The target was the leucine-responsive regulatory protein of Thorsellia, a transcriptional regulator of the Lrp/AsnC family.

Its sequence was: MQTHELDELDIKLLKALQNDSTMTNQSLSQKLHSSPATCLRRISRLKSLGFIKKEVMLLNPNMFPESVKAIVEITLEKQTAEAISNIEKVLIKEQAVKQCYRVAANSDIVIVIDVPMMSDYHDFVQRVLSSHYHVRNIRALFITHQSKFDTAIPIK

The starting design, a 67-residue minibinder, was: SSLRDYSPAEQRIIRRAARPGIDLIALLDKARTDPLVRKLVRRILDYYRDEKEGYLRLVAAVDRMAQ

Predicted structure:
Amino acid sequence: MQTHELDELDIKLLKALQNDSTMTNQSLSQKLHSSPATCLRRISRLKSLGFIKKEVMLLNPNMFPESVKAIVEITLEKQTAEAISNIEKVLIKEQAVKQCYRVAANSDIVIVIDVPMMSDYHDFVQRVLSSHYHVRNIRALFITHQSKFDTAIPIK
Amino acid sequence: SSLRDYSPAEQRIIRRAARPGIDLIALLDKARTDPLVRKLVRRILDYYRDEKEGYLRLVAAVDRMAQ
């Protein structure tokens, strides 16, 4: 595997930022024994190199109206790479689809959806999973409780 | 429970829900002991209120679970 060369400070910055991006450059530099200017330059470089893809705030879902969340298992009639790619291209454009995975299982694709209303779930499935994509089976695993959600990746 | 345990009107809703991947029989079975699943089932059933007889029967069954 090819890797970009990261030094110790780069790794420490990535570890800190993926857990709490609200830290100022001053706070980061104090914690990591560097300077605010150095942290700023390193973060900018990490963004330009693609190590930091996007910055978002995680909202507290308990403060908002209850939505319809589901893990949806999709099985195609044919498990060719072309068939999987064709439906995948449509799924990744859908705002309702928060995550989309190819899986090595009885199902071919697993998505995570989150929509405001049950009618939105039905509309999504009818629109996206039509006969044009040769879907053999759909299984919805509705989520009643999210005990944990963590975006951190393992960094050595 | 199985499909045979349900009236023809209820069976129409159960079959209709299966197309978008919703296993109503399994959900109704879980709703007997899990209030969060019971709430979810009520939200699902509301989508099928156009099937008036089956809807009213299934809603009444779910409401009895909540006693």

The site on the target combined a helix carrying Met118, Ser119, Tyr121, His122 and Val125, a strand carrying Ala140 and Phe142, and the loop residues Glu66, Ser67 and Thr144. The binder met it with Pro20 at the end of its first helix, Gly21 and Ile22 in the following loop, and one face of its third helix, from Leu36 to Tyr48. All the structures here were computed, and every effect on binding is a prediction drawn from them rather than a measurement.

The first step was I44T, and the modelled interaction got weaker. Ile44, on the binder's third helix, had rested against the target's Met118, and threonine kept that contact. It is smaller and more polar, however, and probably made a poorer partner for a greasy methionine. The starting design remained the current lead.

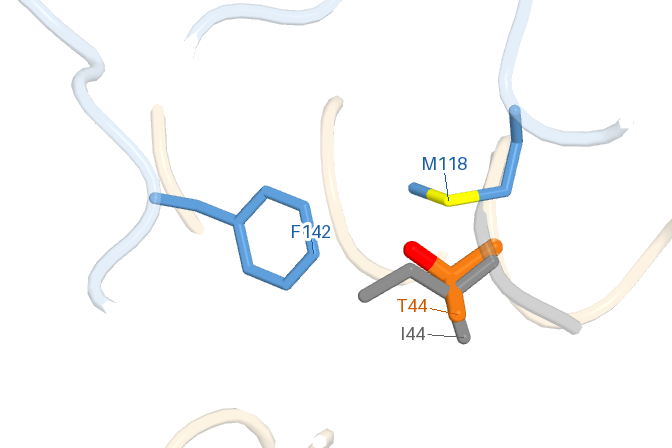
The I44T swap beside the target's Met118 and Phe142, with the old side chain in gray, the new one in orange and target residues in blue. Here and below, any dashes link polar atoms that lie close in one sampled model; a bond that most other predictions lack is treated as absent in the text.

With Y48D, one turn along the helix, the design was predicted to bind far more weakly. The binder's Tyr48 had both lain against the target's His122 and hydrogen-bonded to it. With aspartate, the binder could no longer be placed reliably. A short, charged side chain presumably could supply neither the ring's surface nor the reach of its hydroxyl.

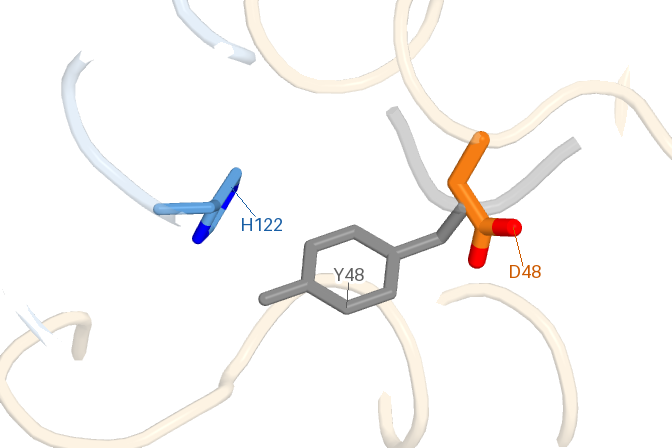
The Y48D swap with the target's His122.

Next came I22F, which was far inferior by the score. From the binder's loop, Ile22 had nestled against two target aromatics, Tyr121 and Phe142. Phenylalanine is just as much a hydrophobic residue, yet the model found no convincing arrangement for it, suggesting that the space suited a compact branched chain better than a broad ring.

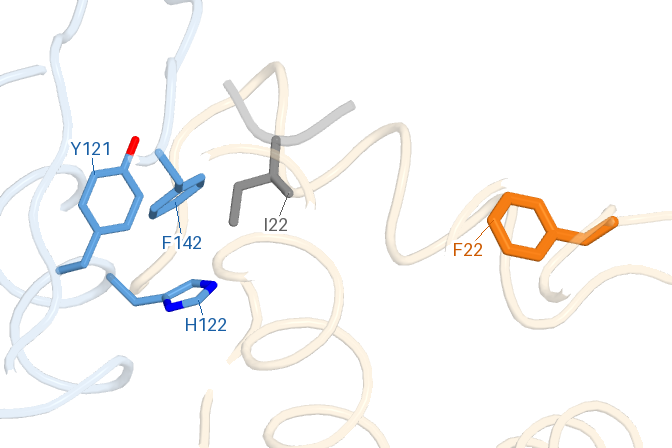
The I22F variant laid onto the earlier design's pose, with the target's Tyr121, His122 and Phe142.

When Y47Q was tried, the modelled interface deteriorated. Tyr47, on the third helix, had covered the target's Ser119 and His122. Glutamine touched both and reached Met118 too, but the binder's Arg43 lost its hydrogen bond to the backbone of the target's Ser67, and Tyr48 no longer lay against His122. The ring may therefore have helped hold its neighbours in position.

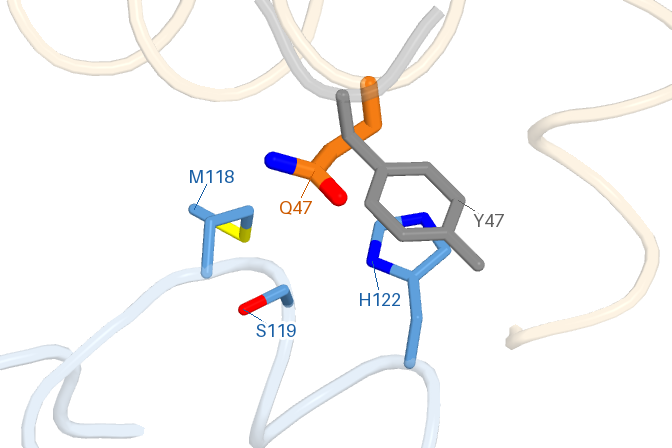
The Y47Q swap with the target's Met118, Ser119 and His122.

I44D was expected to be a much weaker binder. Where isoleucine had met the target's Met118, aspartate left the binding mode uncertain. Burying a carboxylate against a nonpolar side chain means stripping away its water with little in return, which would explain why it fared worse than threonine.

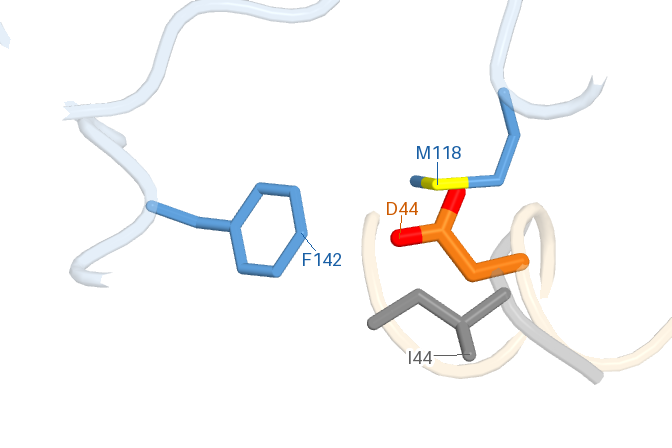
The I44D variant laid onto the earlier design's pose, with the target's Met118 and Phe142.

At the same position, I44L was inferior by the score. Leucine still touched the target's Met118, so the contacts did not explain the loss. Since it matches isoleucine in size and differs in where it branches, shape seemed to matter here alongside hydrophobicity.

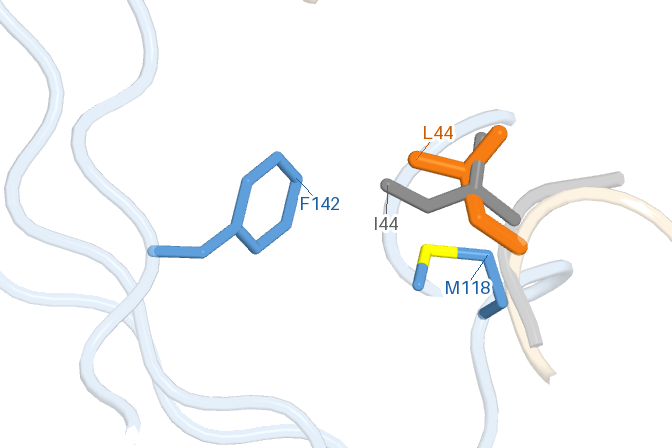
The L44 side chain of the I44L swap with the target's Met118 and Phe142.

The following step, L36A, was predicted to bind more tightly. Leu36, early in the third helix, had leaned on the target's Thr144, and alanine kept the contact with only a methyl group. The reason for the gain was not evident from that, though a smaller, helix-favoring residue may have let the helix settle more comfortably. This design became the current lead, and later swaps all carried Ala36.

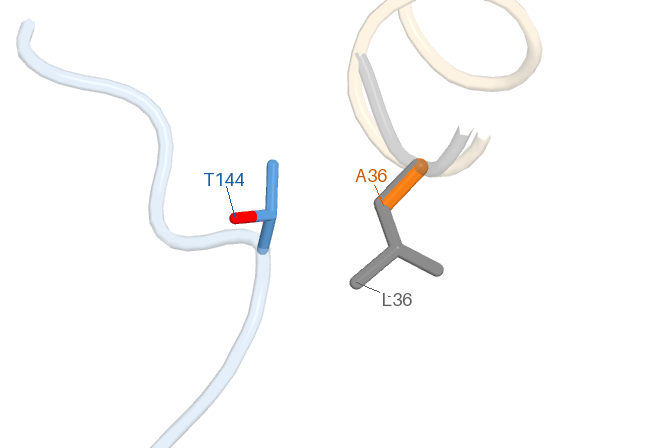
The L36A swap with the target's Thr144.

G21L made the modelled interaction much weaker. The binder's Gly21 had formed a backbone-to-backbone hydrogen bond with Ala140 on the target's strand, and with leucine no dependable complex emerged. Glycine can approach a strand closely and adopt backbone angles that other residues resist, and a bulky side chain could have spoiled either advantage.

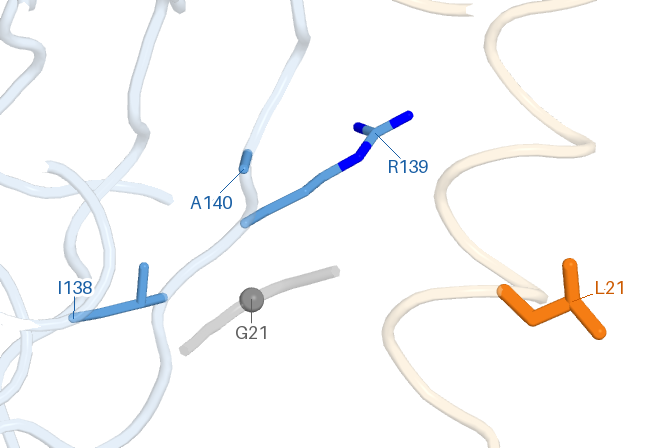
The G21L variant laid onto the earlier design's pose, with the target's Ile138, Arg139 and Ala140.

For Y48V, the score was far inferior to that of the current lead. Tyrosine's ring contact and hydrogen bond with the target's His122 gave way to an uncertain placement of the whole binder. Valine is uncharged, so the earlier result with aspartate was probably about more than charge: both replacements lacked the long aromatic side chain.

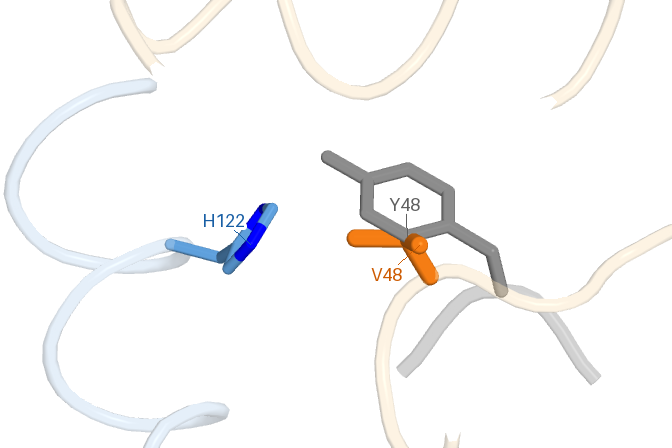
The Y48V swap with the target's His122.

K30R left the predicted binding essentially unchanged. On the binder's second helix, neither lysine nor arginine made lasting contact with the target. Trading one positive side chain for another away from the interface apparently mattered little, and the current lead kept Lys30.

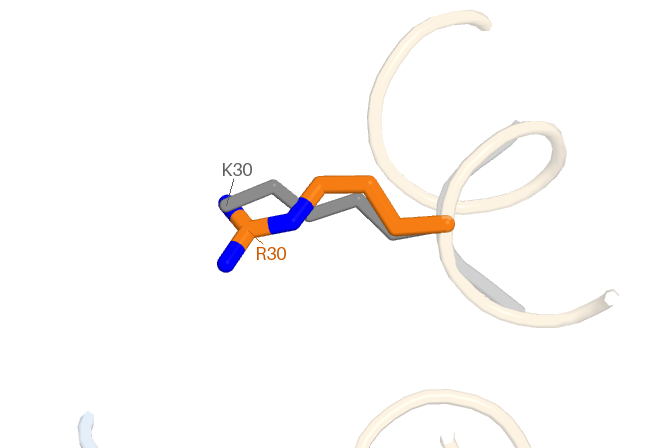
The K30R swap, with no target residue close enough to be drawn.

Back in the loop, G21I was predicted to bind much more weakly. As with leucine, the model could not settle on a complex once the glycine bonded to the target's Ala140 was gone. The two large side chains branch differently but fared alike, pointing to a need for room or backbone freedom. Smaller replacements were not tested.

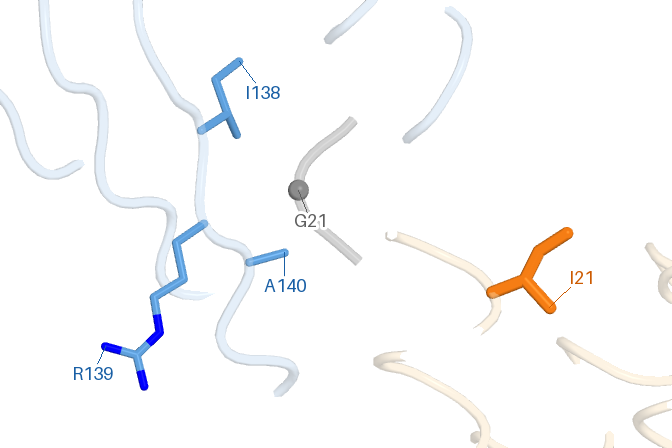
The G21I variant laid onto the earlier design's pose, with the target's Ile138, Arg139 and Ala140.

With R43E, the modelled interface deteriorated. Arg43, on the third helix, had lain along the target's Glu66, formed a salt bridge with it and hydrogen-bonded to the backbone of Ser67. Glutamate only grazed Met118, and the binder's Ile44 lost a contact with Phe142 that it made in the current lead. The swap removed a complementary charge and may have added repulsion from Glu66.

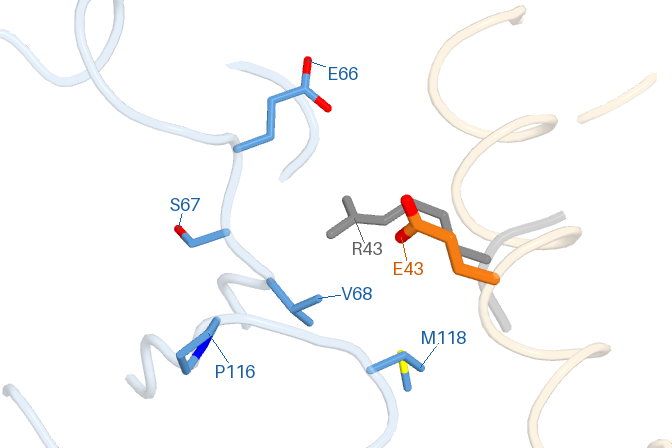
The R43E swap with the target's Glu66, Ser67, Val68, Pro116 and Met118.

L40R was expected to be a far weaker binder. Leu40, in the middle of the third helix's binding face, had pressed on the target's Phe142, whereas the arginine variant had no trustworthy docking. A long, charged side chain was probably hard to accommodate in this nonpolar part of the interface.

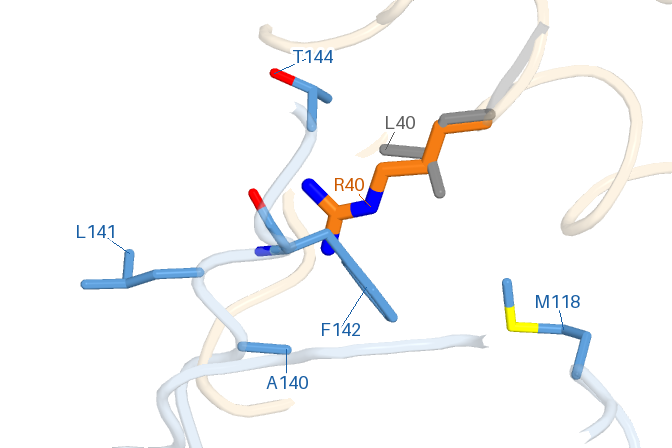
The L40R variant laid onto the earlier design's pose, with the target's Met118, Ala140, Leu141, Phe142 and Thr144.

After I22A, the modelled interaction became much weaker. Isoleucine's contacts with the target's Tyr121 and Phe142 dwindled to a light brush against Ala140 and Phe142. Taken with the phenylalanine result, this suggested a closely fitted space that a methyl group underfilled and a ring overcrowded.

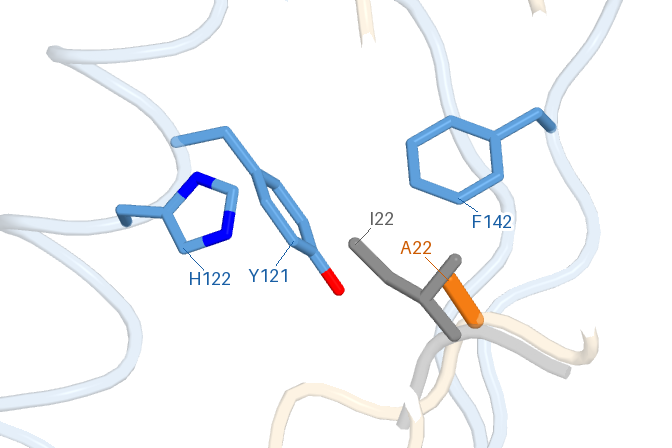
The I22A swap with the target's Tyr121, His122 and Phe142.

R43H proved inferior by the score. Histidine made only glancing contact with the target's Met118, in place of arginine's bonds to Glu66 and Ser67. It is shorter and mostly neutral, so a loss here as well as with glutamate implied that the missing reach and positive charge were costly even without repulsion.

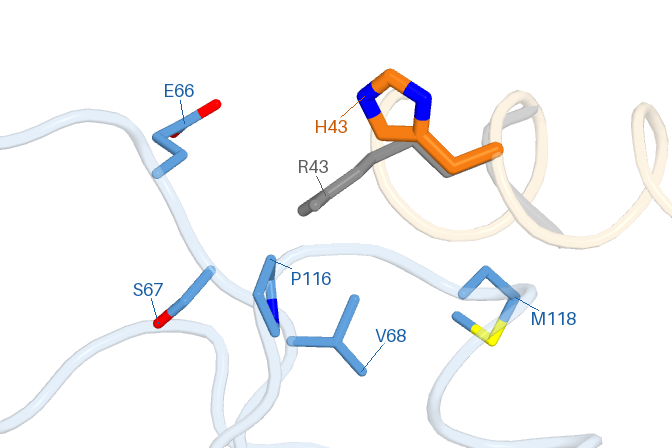
The R43H swap with the target's Glu66, Ser67, Val68, Pro116 and Met118.

On making L40E, the modelled interface deteriorated sharply. Leucine's contact with the target's Phe142 was replaced by an unresolved binding mode, just as with arginine. Since charges of both signs fared badly, the likeliest reading was that this position needed a nonpolar side chain.

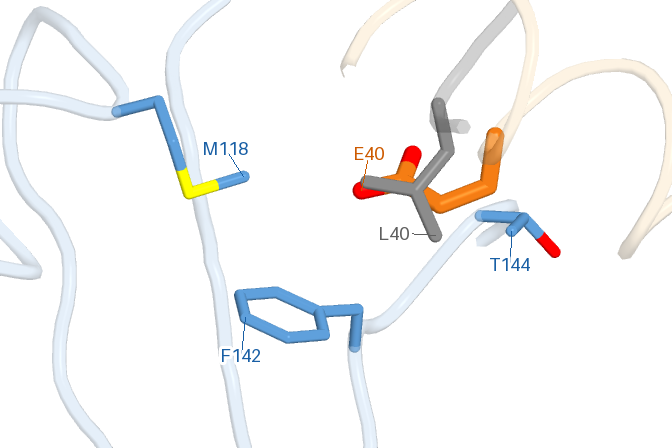
The L40E swap with the target's Met118, Phe142 and Thr144.

Y47P was predicted to bind far more weakly. The tyrosine that had covered the target's Ser119 and His122 was gone, and the binder's position became doubtful. Proline also lacks the backbone NH that a helix uses for hydrogen bonding, so it may have distorted the third helix, which would account for a larger loss than with glutamine.

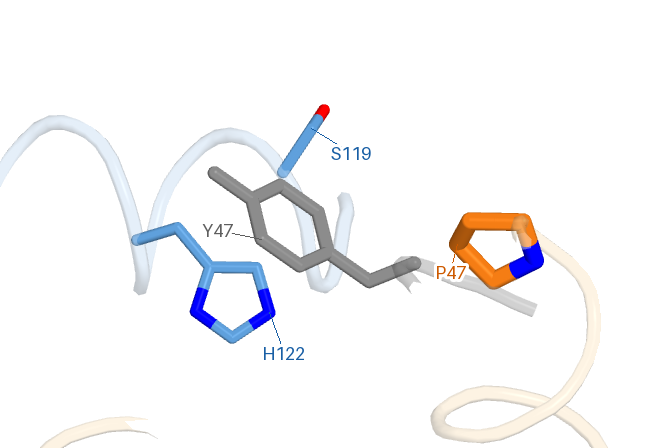
The Y47P swap with the target's Ser119 and His122.

Then came P20F, and the modelled interaction got stronger. At the end of the binder's first helix, Pro20 had hydrogen-bonded through its backbone to the target's Tyr121 and touched His122 and Val125. Phenylalanine kept the same partners, so no new contact explained the gain, but its larger ring plausibly covered them more fully. It was carried forward into the current lead.

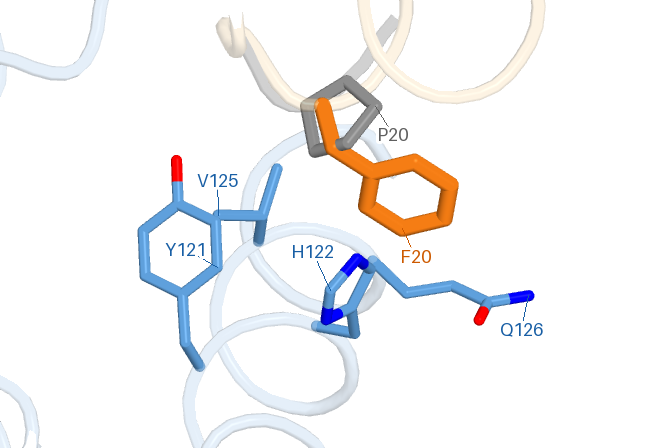
The P20F swap with the target's Tyr121, His122, Val125 and Gln126.

The best design overall was therefore P20F/L36A, which was far superior to the start by the score and had a confidently modelled interface.

Its sequence was: SSLRDYSPAEQRIIRRAARFGIDLIALLDKARTDPAVRKLVRRILDYYRDEKEGYLRLVAAVDRMAQ

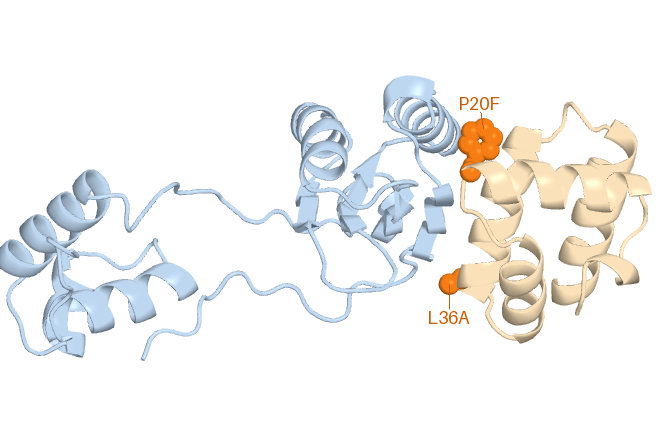
The whole final complex, with the target in pale blue, the binder in pale orange and the side chains changed by P20F/L36A as orange spheres.

What the predictions favored against this target was a well-fitted nonpolar centre: the binder's Ile22 against the target's Tyr121 and Phe142, Leu40 against Phe142, and Ile44 against Met118 and Phe142. Around the target's His122 they favored aromatic rings, with Phe20 also touching Val125, Tyr47 covering Ser119, and Tyr48 supplying a hydrogen bond. They preferred glycine at binder position 21 for the backbone pairing with the target's Ala140, and a small alanine at 36 beside Thr144. Facing the target's Glu66, they favored the long, positive Arg43, accompanied by a salt bridge from Lys39, which was never varied.

The changes to avoid in the binder, by the same predictions, were charge at 40 or 44, bulk at 21, a much smaller or larger side chain at 22, loss of the arginine at 43 or either tyrosine at 47 and 48, and proline at 47 within the helix. At 44, even leucine was a poorer fit than isoleucine in the models.